Interviewer: What is the target?

Designer: A phospholipase/carboxylesterase family protein from Orientia, or possibly one domain of it. The site is largely helical, with some neighbouring loops.

Interviewer: Here is the target sequence: MHQLEITSKESETKQLIVLLHGVGSNGHDLISIAPFMQQSFPAAHFFAPNGIEPYDGGLYGYQWFSLKQRDPAILKIELERTTPLIIDLINQKQKQLGLANQDTILIGFSQGVMASIYLTLSAEIPFKATVGFSGAMISPNSVTCIKTPICLIHGKEDTVVPYDISLNMYQILQSYQVKVEHYVIDNLTHSIDINGINIANNFIRQMIFD

And the starting binder: DEEVYDEIIELMKEFAELFPENDEEFEEFFNELFKLYREFREVVREGEEDPEEYYEKVQELLEKMREFIEEVKEKRR

Predicted starting complex, target first:
């Protein structure tokens, strides 16, 4: 048993669910939500890798890219540098499982949403779905994939990433003609609660089984 | 510590199996369990210079999570 993975309850693995954690966290933390999704997706394999580099702001934890400079142009350069490494992690897991992008769901939290959506919009082959919890986005220079449906979930009381940012993300994704859903959860801060997990499960179920 | 995280994941799996989807009681119990989990995260992030005190803090929080899950099992019988 790998702490960064939870294997399918069924003999045949039919989906890969990749969990991308927030800055300064780790895959162990985010994979804690997988047991609450597994009832909906008993044939799914959950994979929560650690961020590709150590967290800049402390002794512990990981990040997908640096947030030391938050200028959108610099963040885009950071995403351009690091997303090939993230996709390599995903492709290696897909190969091990005999799965592809159309079997793969991306789930990001906070910084992980920025990585997940960047990967989604720049993909050559659409993912099955992408879910973003409490995130923000930086668009790639060329949006090459608009076919992956996206679900955005955000706490109304979030003081780390104000929920107005997710409203703006929703509008941008709609302008690209991406199929996007947006949910704001009352009385939720910068975290994932069971209401958010239920919204994600319902969205993903519709994408897999419709 | 990889072993501690593995135990926490097994506890989360055990807890999740107590609740079918759309269970009305689930949110309250979920919030209580994840409060304990967040306390565990803070212990790991802050660290403890004395290895024995660190171990004791971690084991105490794991015990509280186990006890909470057992209380939920009893309430749902």
């Amino acid at each position: 048993m790998h702490q960064l993975e939870i294997t399918s309850k069924e003999s045949e693995t039919k989906q890969l669910i990749v969990l991308l954690h927030g800055v300064g966290s780790n895959g162990h933390d985010l994979i804690s939500i997988a047991p609450f999704m597994q009832q909906s997706f008993p044939a799914a394999h959950f994979f929560a890798p650690n961020g590709i580099e150590p967290y800049d702001g402390g002794l512990y934890g990981y990040q997908w890219f640096s947030l030391k400079q938050r200028d959108p142009a610099i963040l885009k350069i950071e995403l351009e540098r690091t997303t090939p490494l993230i996709i390599d992690l995903i492709n290696q897991k897909q190969k091990q499982l005999g799965l592809a992008n159309q079997d793969t769901i991306l789930i990001g939290f906070s910084q992980g949403v920025m990585a997940s959506i960047y990967l989604t919009l720049s993909a050559e082959i659409p993912f099955k779905a992408t879910v973003g919890f409490s995130g923000a986005m930086i668009s790639p220079n060329s949006v090459t994939c608009i076919k992956t449906p996206i679900c955005l979930i955000h706490g109304k009381e979030d003081t780390v990433v104000p929920y107005d940012i997710s409203l703006n993300m929703y509008q941008i994704l709609q302008s690209y003609q991406v199929k996007v859903e947006h949910y704001v959860i009352d009385n939720l801060t910068h975290s994932i609660d069971i209401n958010g997990i239920n919204i994600a499960n319902n969205f993903i179920r519709q994408m897999i089984f419709d | 510590d990889e072993e501690v995280y593995d135990e926490i994941i097994e506890l989360m799996k055990e807890f999740a199996e107590l609740f079918p989807e759309n269970d009305e009681e689930f949110e309250e119990f979920f919030n209580e369990l994840f409060k304990l989990y967040r306390e565990f995260r803070e212990v790991v992030r802050e660290g403890e210079e004395d290895p024995e005190e660190y171990y004791e803090k971690v084991q105490e929080l794991l015990e509280k999570m186990r006890e909470f899950i057992e209380e939920v099992k009893e309430k749902r019988r």

How do they meet?

Designer: The binder's first two helices and their connecting loop lie against the target's H28 to Q39 stretch, its N-terminus and the region around I194. All structures and outcomes here are computed, and none has been tested experimentally.

Interviewer: What does M12Q do to the starting binder?

Designer: It is predicted to impair binding. M12, in the first helix, rests against the target's P35 and F36, and with glutamine no reliable pose emerges. A polar amide probably suits that nonpolar patch poorly. The start remains the current lead.

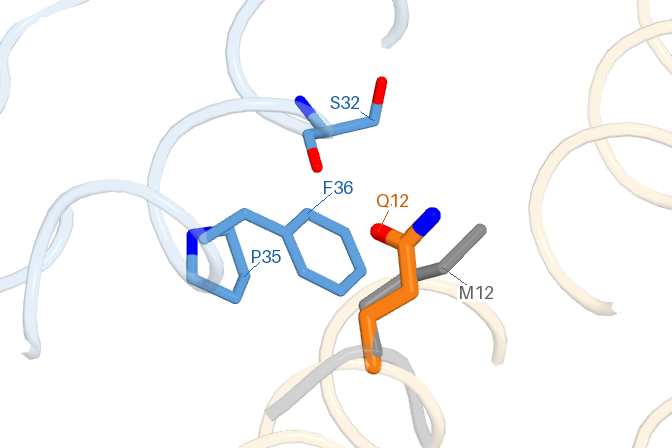
M12Q beside target S32, P35 and F36, with the old side chain gray, the new one orange and target residues blue. In every panel, a dashed line is a polar contact in that particular model; a bond that most other predictions lack is treated as absent in the text.

Interviewer: And F34S, in the second helix?

Designer: Predicted binding is improved. F34 lies against target S32 and F36, whereas serine makes no lasting contact. Binder F30 also leaves target I197, and binder Y37 leaves target S32. Lost contacts don't explain a gain, though the ring may have been crowding the interface. This design becomes the current lead.

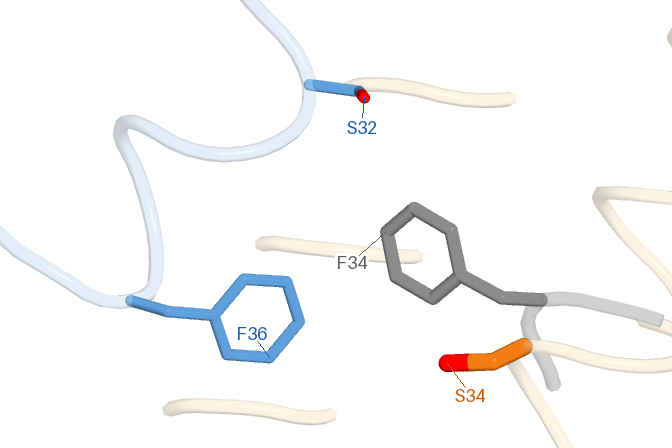
F34S with target S32 and F36.

Interviewer: What about F19Q, in the connecting loop?

Designer: This swap is predicted to impair binding. Either residue only grazes target Q39, but the pose shifts: binder I9 loses target I31 and S32, and binder M12 trades target F36 for S32. Perhaps F19 helps hold the binder in shape, so it stays.

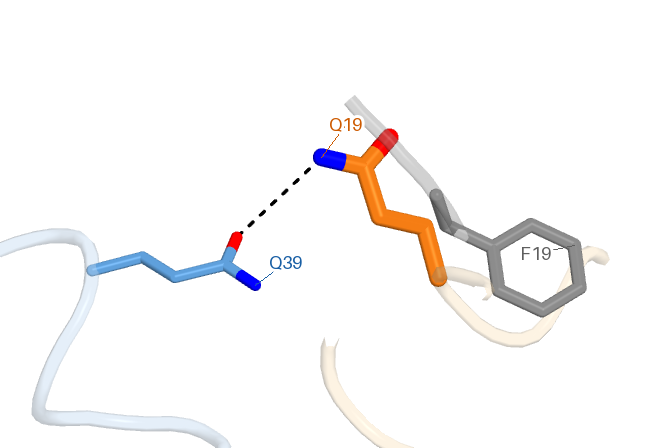
F19Q with target Q39.

Interviewer: How does F15W fare?

Designer: Predicted binding is sharply reduced. F15, in the first helix, sits against target F36, and tryptophan leaves no dependable pose. The larger ring system may not fit there. F15 is kept.

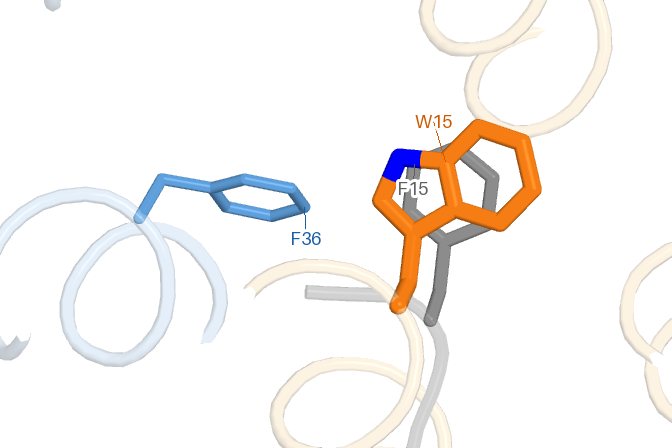
F15W with target F36.

Interviewer: What happens with E21V?

Designer: Predicted binding is essentially unchanged. This loop glutamate has a backbone hydrogen bond to target Q39 and a salt bridge with target R205, while valine merely brushes Q39. Those polar links seem dispensable, but the swap isn't adopted.

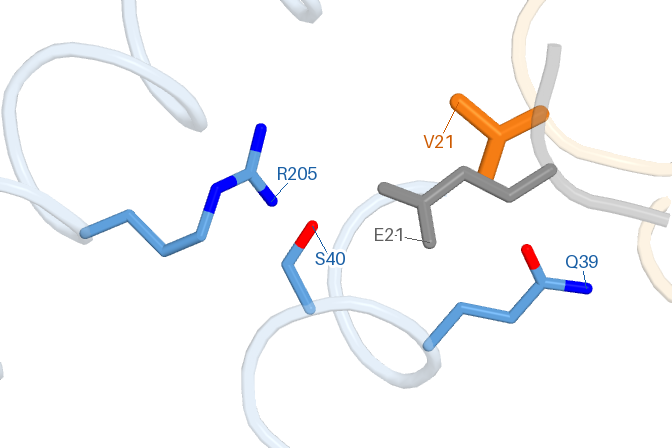
E21V with target Q39, S40 and R205.

Interviewer: And E2D, near the start of the first helix?

Designer: It is predicted to impair binding. Both acids lie against target H2, and binder M12 adds contact with target S32, so the contacts offer no clear reason. E2 stays.

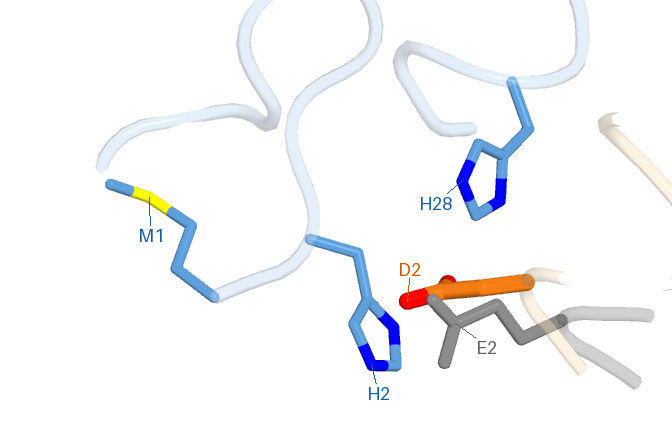
E2D with target M1, H2 and H28.

Interviewer: What does K13Q do, further along that helix?

Designer: It is predicted to improve binding. Lysine leans on target I6 and P35; glutamine keeps P35 and hydrogen-bonds to target Q38. Binder M12 also gains target S32, while binder A16 loses target P35. A neutral amide plausibly suits this spot, pairing with another amide without putting charge beside nonpolar residues. The current lead now carries F34S/K13Q.

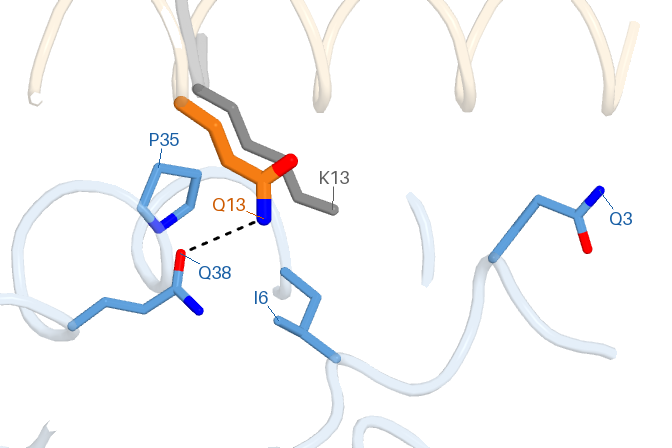
K13Q with target Q3, I6, P35 and Q38.

Interviewer: How about R41L, in the second helix?

Designer: Predicted binding stays about the same. Arginine forms a salt bridge with target D29, whereas leucine nestles against target H28 and D29. Binder Y37 moves its hydrogen bond from D29 to the H28 backbone, and binder M12 loses target F36. New packing may offset the losses. The current lead stands.

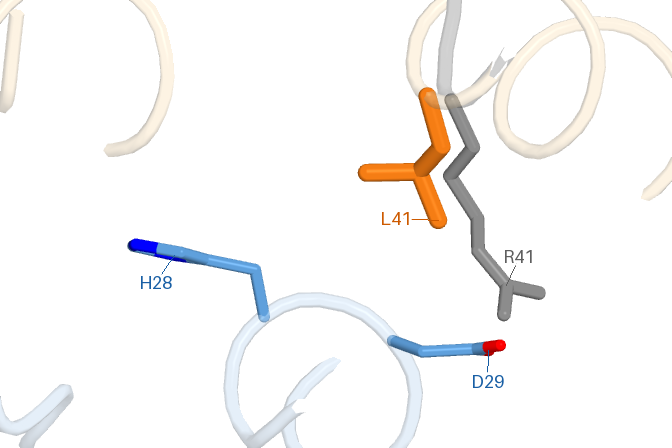
R41L with target H28 and D29, the old binder overlaid on the new pose.

Interviewer: And P20Y, in the connecting loop?

Designer: Predicted binding is reduced. Neither residue holds a contact with the target, and binder F30 actually gains target I197. Proline's rigidity may help set the loop's shape, so P20 remains.

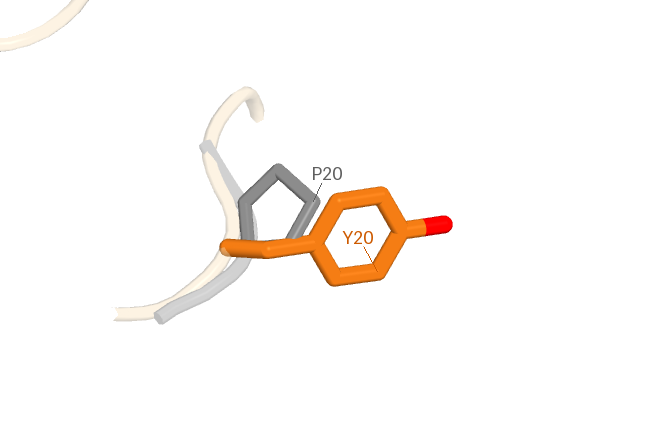
P20Y, the old binder overlaid on the new pose, with no target residue near enough to draw.

Interviewer: What comes of E27Q, in the second helix?

Designer: It is predicted to impair binding severely. Both side chains touch target I194. Binder M12 loses target F36, and binder Y37 switches its hydrogen bond from target D29 to the H28 backbone. But R41L does that too without a penalty, so the contacts leave this drop unexplained. E27 is retained.

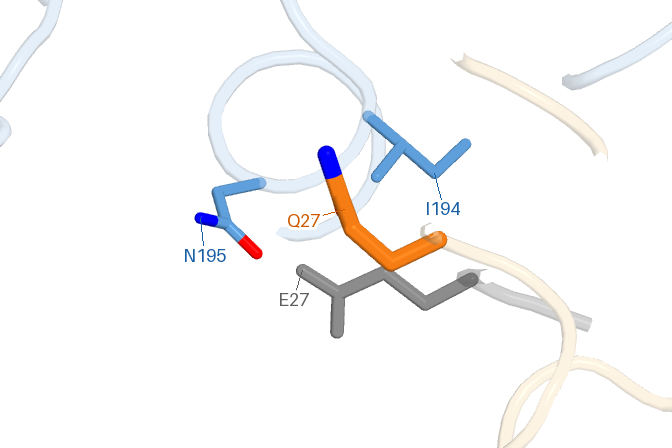
E27Q with target I194 and N195.

Interviewer: What about M12L/A16H/F19H together?

Designer: Predicted binding is greatly reduced. In the current lead, M12 covers target S32, P35 and F36, A16 meets target F36 and makes a backbone hydrogen bond to Q39, and F19 skims Q39. After the swaps, no trustworthy pose is found. Histidine could crowd alanine's spot or unsettle the loop, but no single swap can be blamed. None is kept.

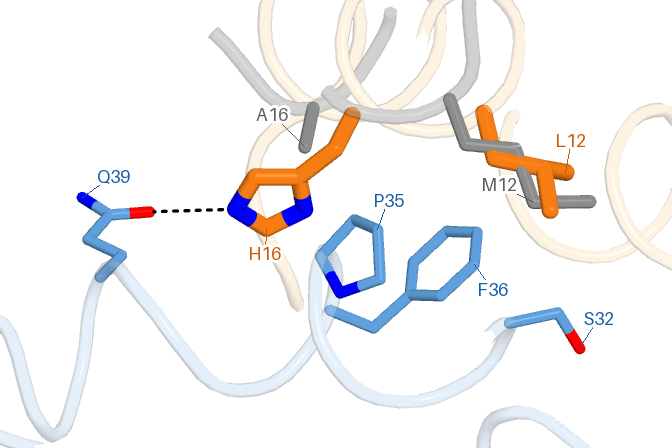
A16H and M12L with target S32, P35, F36 and Q39.

Interviewer: And F19I alone?

Designer: This design is predicted to impair binding heavily. Isoleucine hardly reaches target Q39, just like phenylalanine, and the binder even gains contacts with target P35, N195 and I197. As glutamine also does worse here, I infer that the aromatic ring supports the binder's own structure in a way hydrophobicity alone cannot. F19 stays.

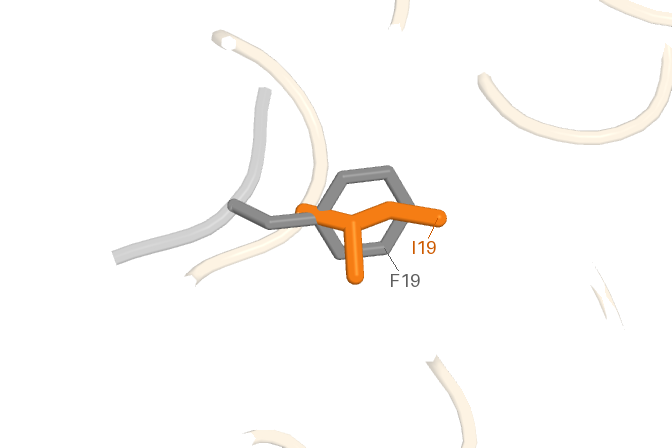
F19I, with no target residue near enough to draw.

Interviewer: What does M12Q do on the current lead?

Designer: Predicted binding is again reduced. Glutamine now settles against target P35 and F36, but lacks methionine's contact with target S32. That fits a preference for a nonpolar side chain, and the swap is dropped.

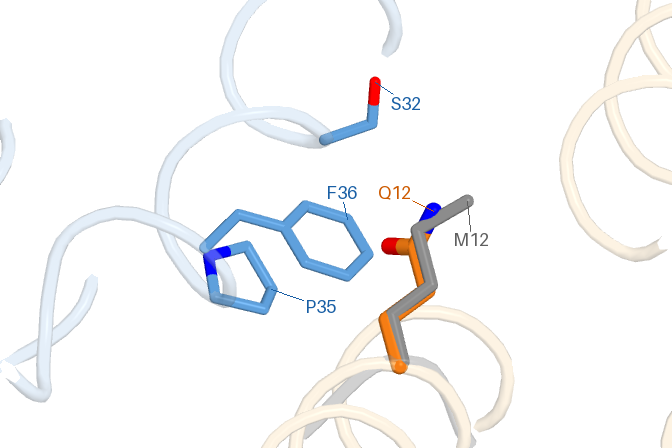
M12Q with target S32, P35 and F36.

Interviewer: How does M12L/E21P/D50S fare?

Designer: It leaves predicted binding roughly unchanged. Leucine preserves methionine's contacts with target S32, P35 and F36. Position 21 goes from grazing target R205 to grazing Q39, and position 50, in a later loop, has no stable target contact either way. Leucine looks tolerable, at least in this combination, but the current lead is unaltered.

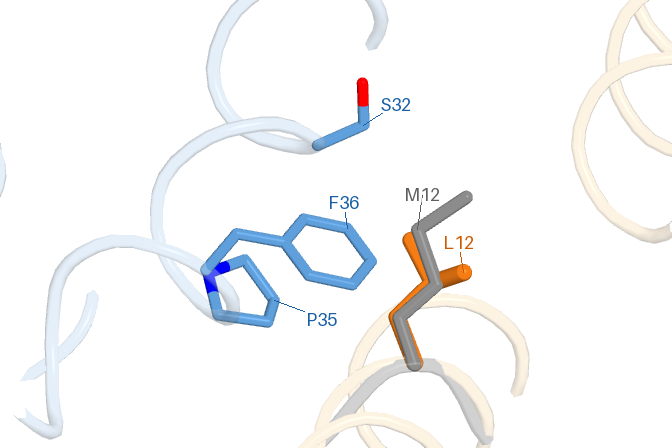
M12L with target S32, P35 and F36.

Interviewer: And M12F/E17Q/F26I?

Designer: Predicted binding is greatly improved. F12 covers target S32, P35 and F36, as methionine does. In the first helix, Q17 gives up glutamate's salt bridge with target K9. In the second, I26 keeps target I194 but releases F36. The backbone hydrogen bond to target Q39 passes from binder A16 to E21, and binder E27 hydrogen-bonds to target N195, despite sitting near the like-charged D193. An aromatic ring may suit P35 and F36 especially well, but the swaps come together, so none can take the credit. All are carried forward.

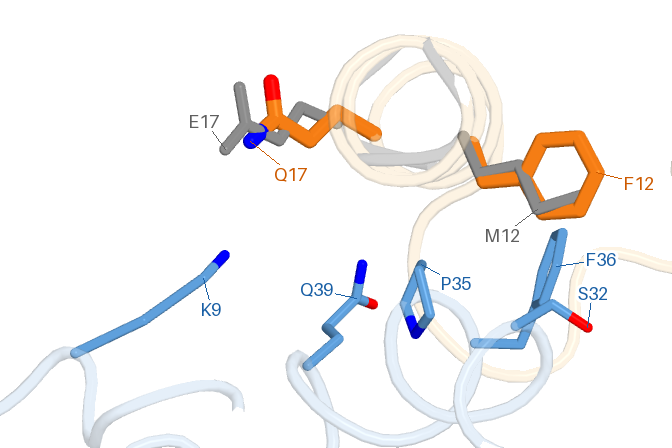
M12F and E17Q with target K9, S32, P35, F36 and Q39.

Interviewer: Which design is best overall?

Designer: That one, carrying M12F/K13Q/E17Q/F26I/F34S. Its modelled interface is confident, and its predicted binding is greatly improved over the start.

Its sequence is: DEEVYDEIIELFQEFAQLFPENDEEIEEFFNELSKLYREFREVVREGEEDPEEYYEKVQELLEKMREFIEEVKEKRR

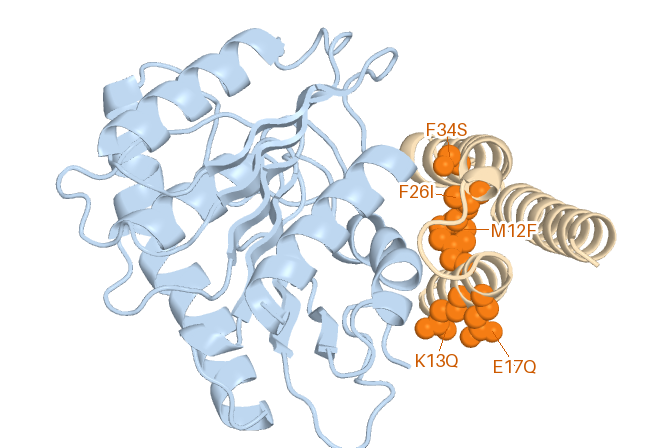
The final complex, target pale blue and binder pale orange, with side chains that differ from the start as orange spheres.

Interviewer: So what does this target want from a binder?

Designer: The predictions favor nonpolar cover for target P35 and F36, supplied by binder I9, F12, F15, A16 and F30, with binder I26 and F30 against target I194. Around that core, they favor glutamine at binder position 13 to pair with target Q38, and serine over phenylalanine at binder position 34. Binder Y37 and R41 engage target D29, although that salt bridge appears replaceable.

In the binder, they argue against glutamine at 12, tryptophan at 15, shortening E2 or turning E27 into an amide. They also favor keeping F19 and P20, which seem to matter despite having little or no contact with the target.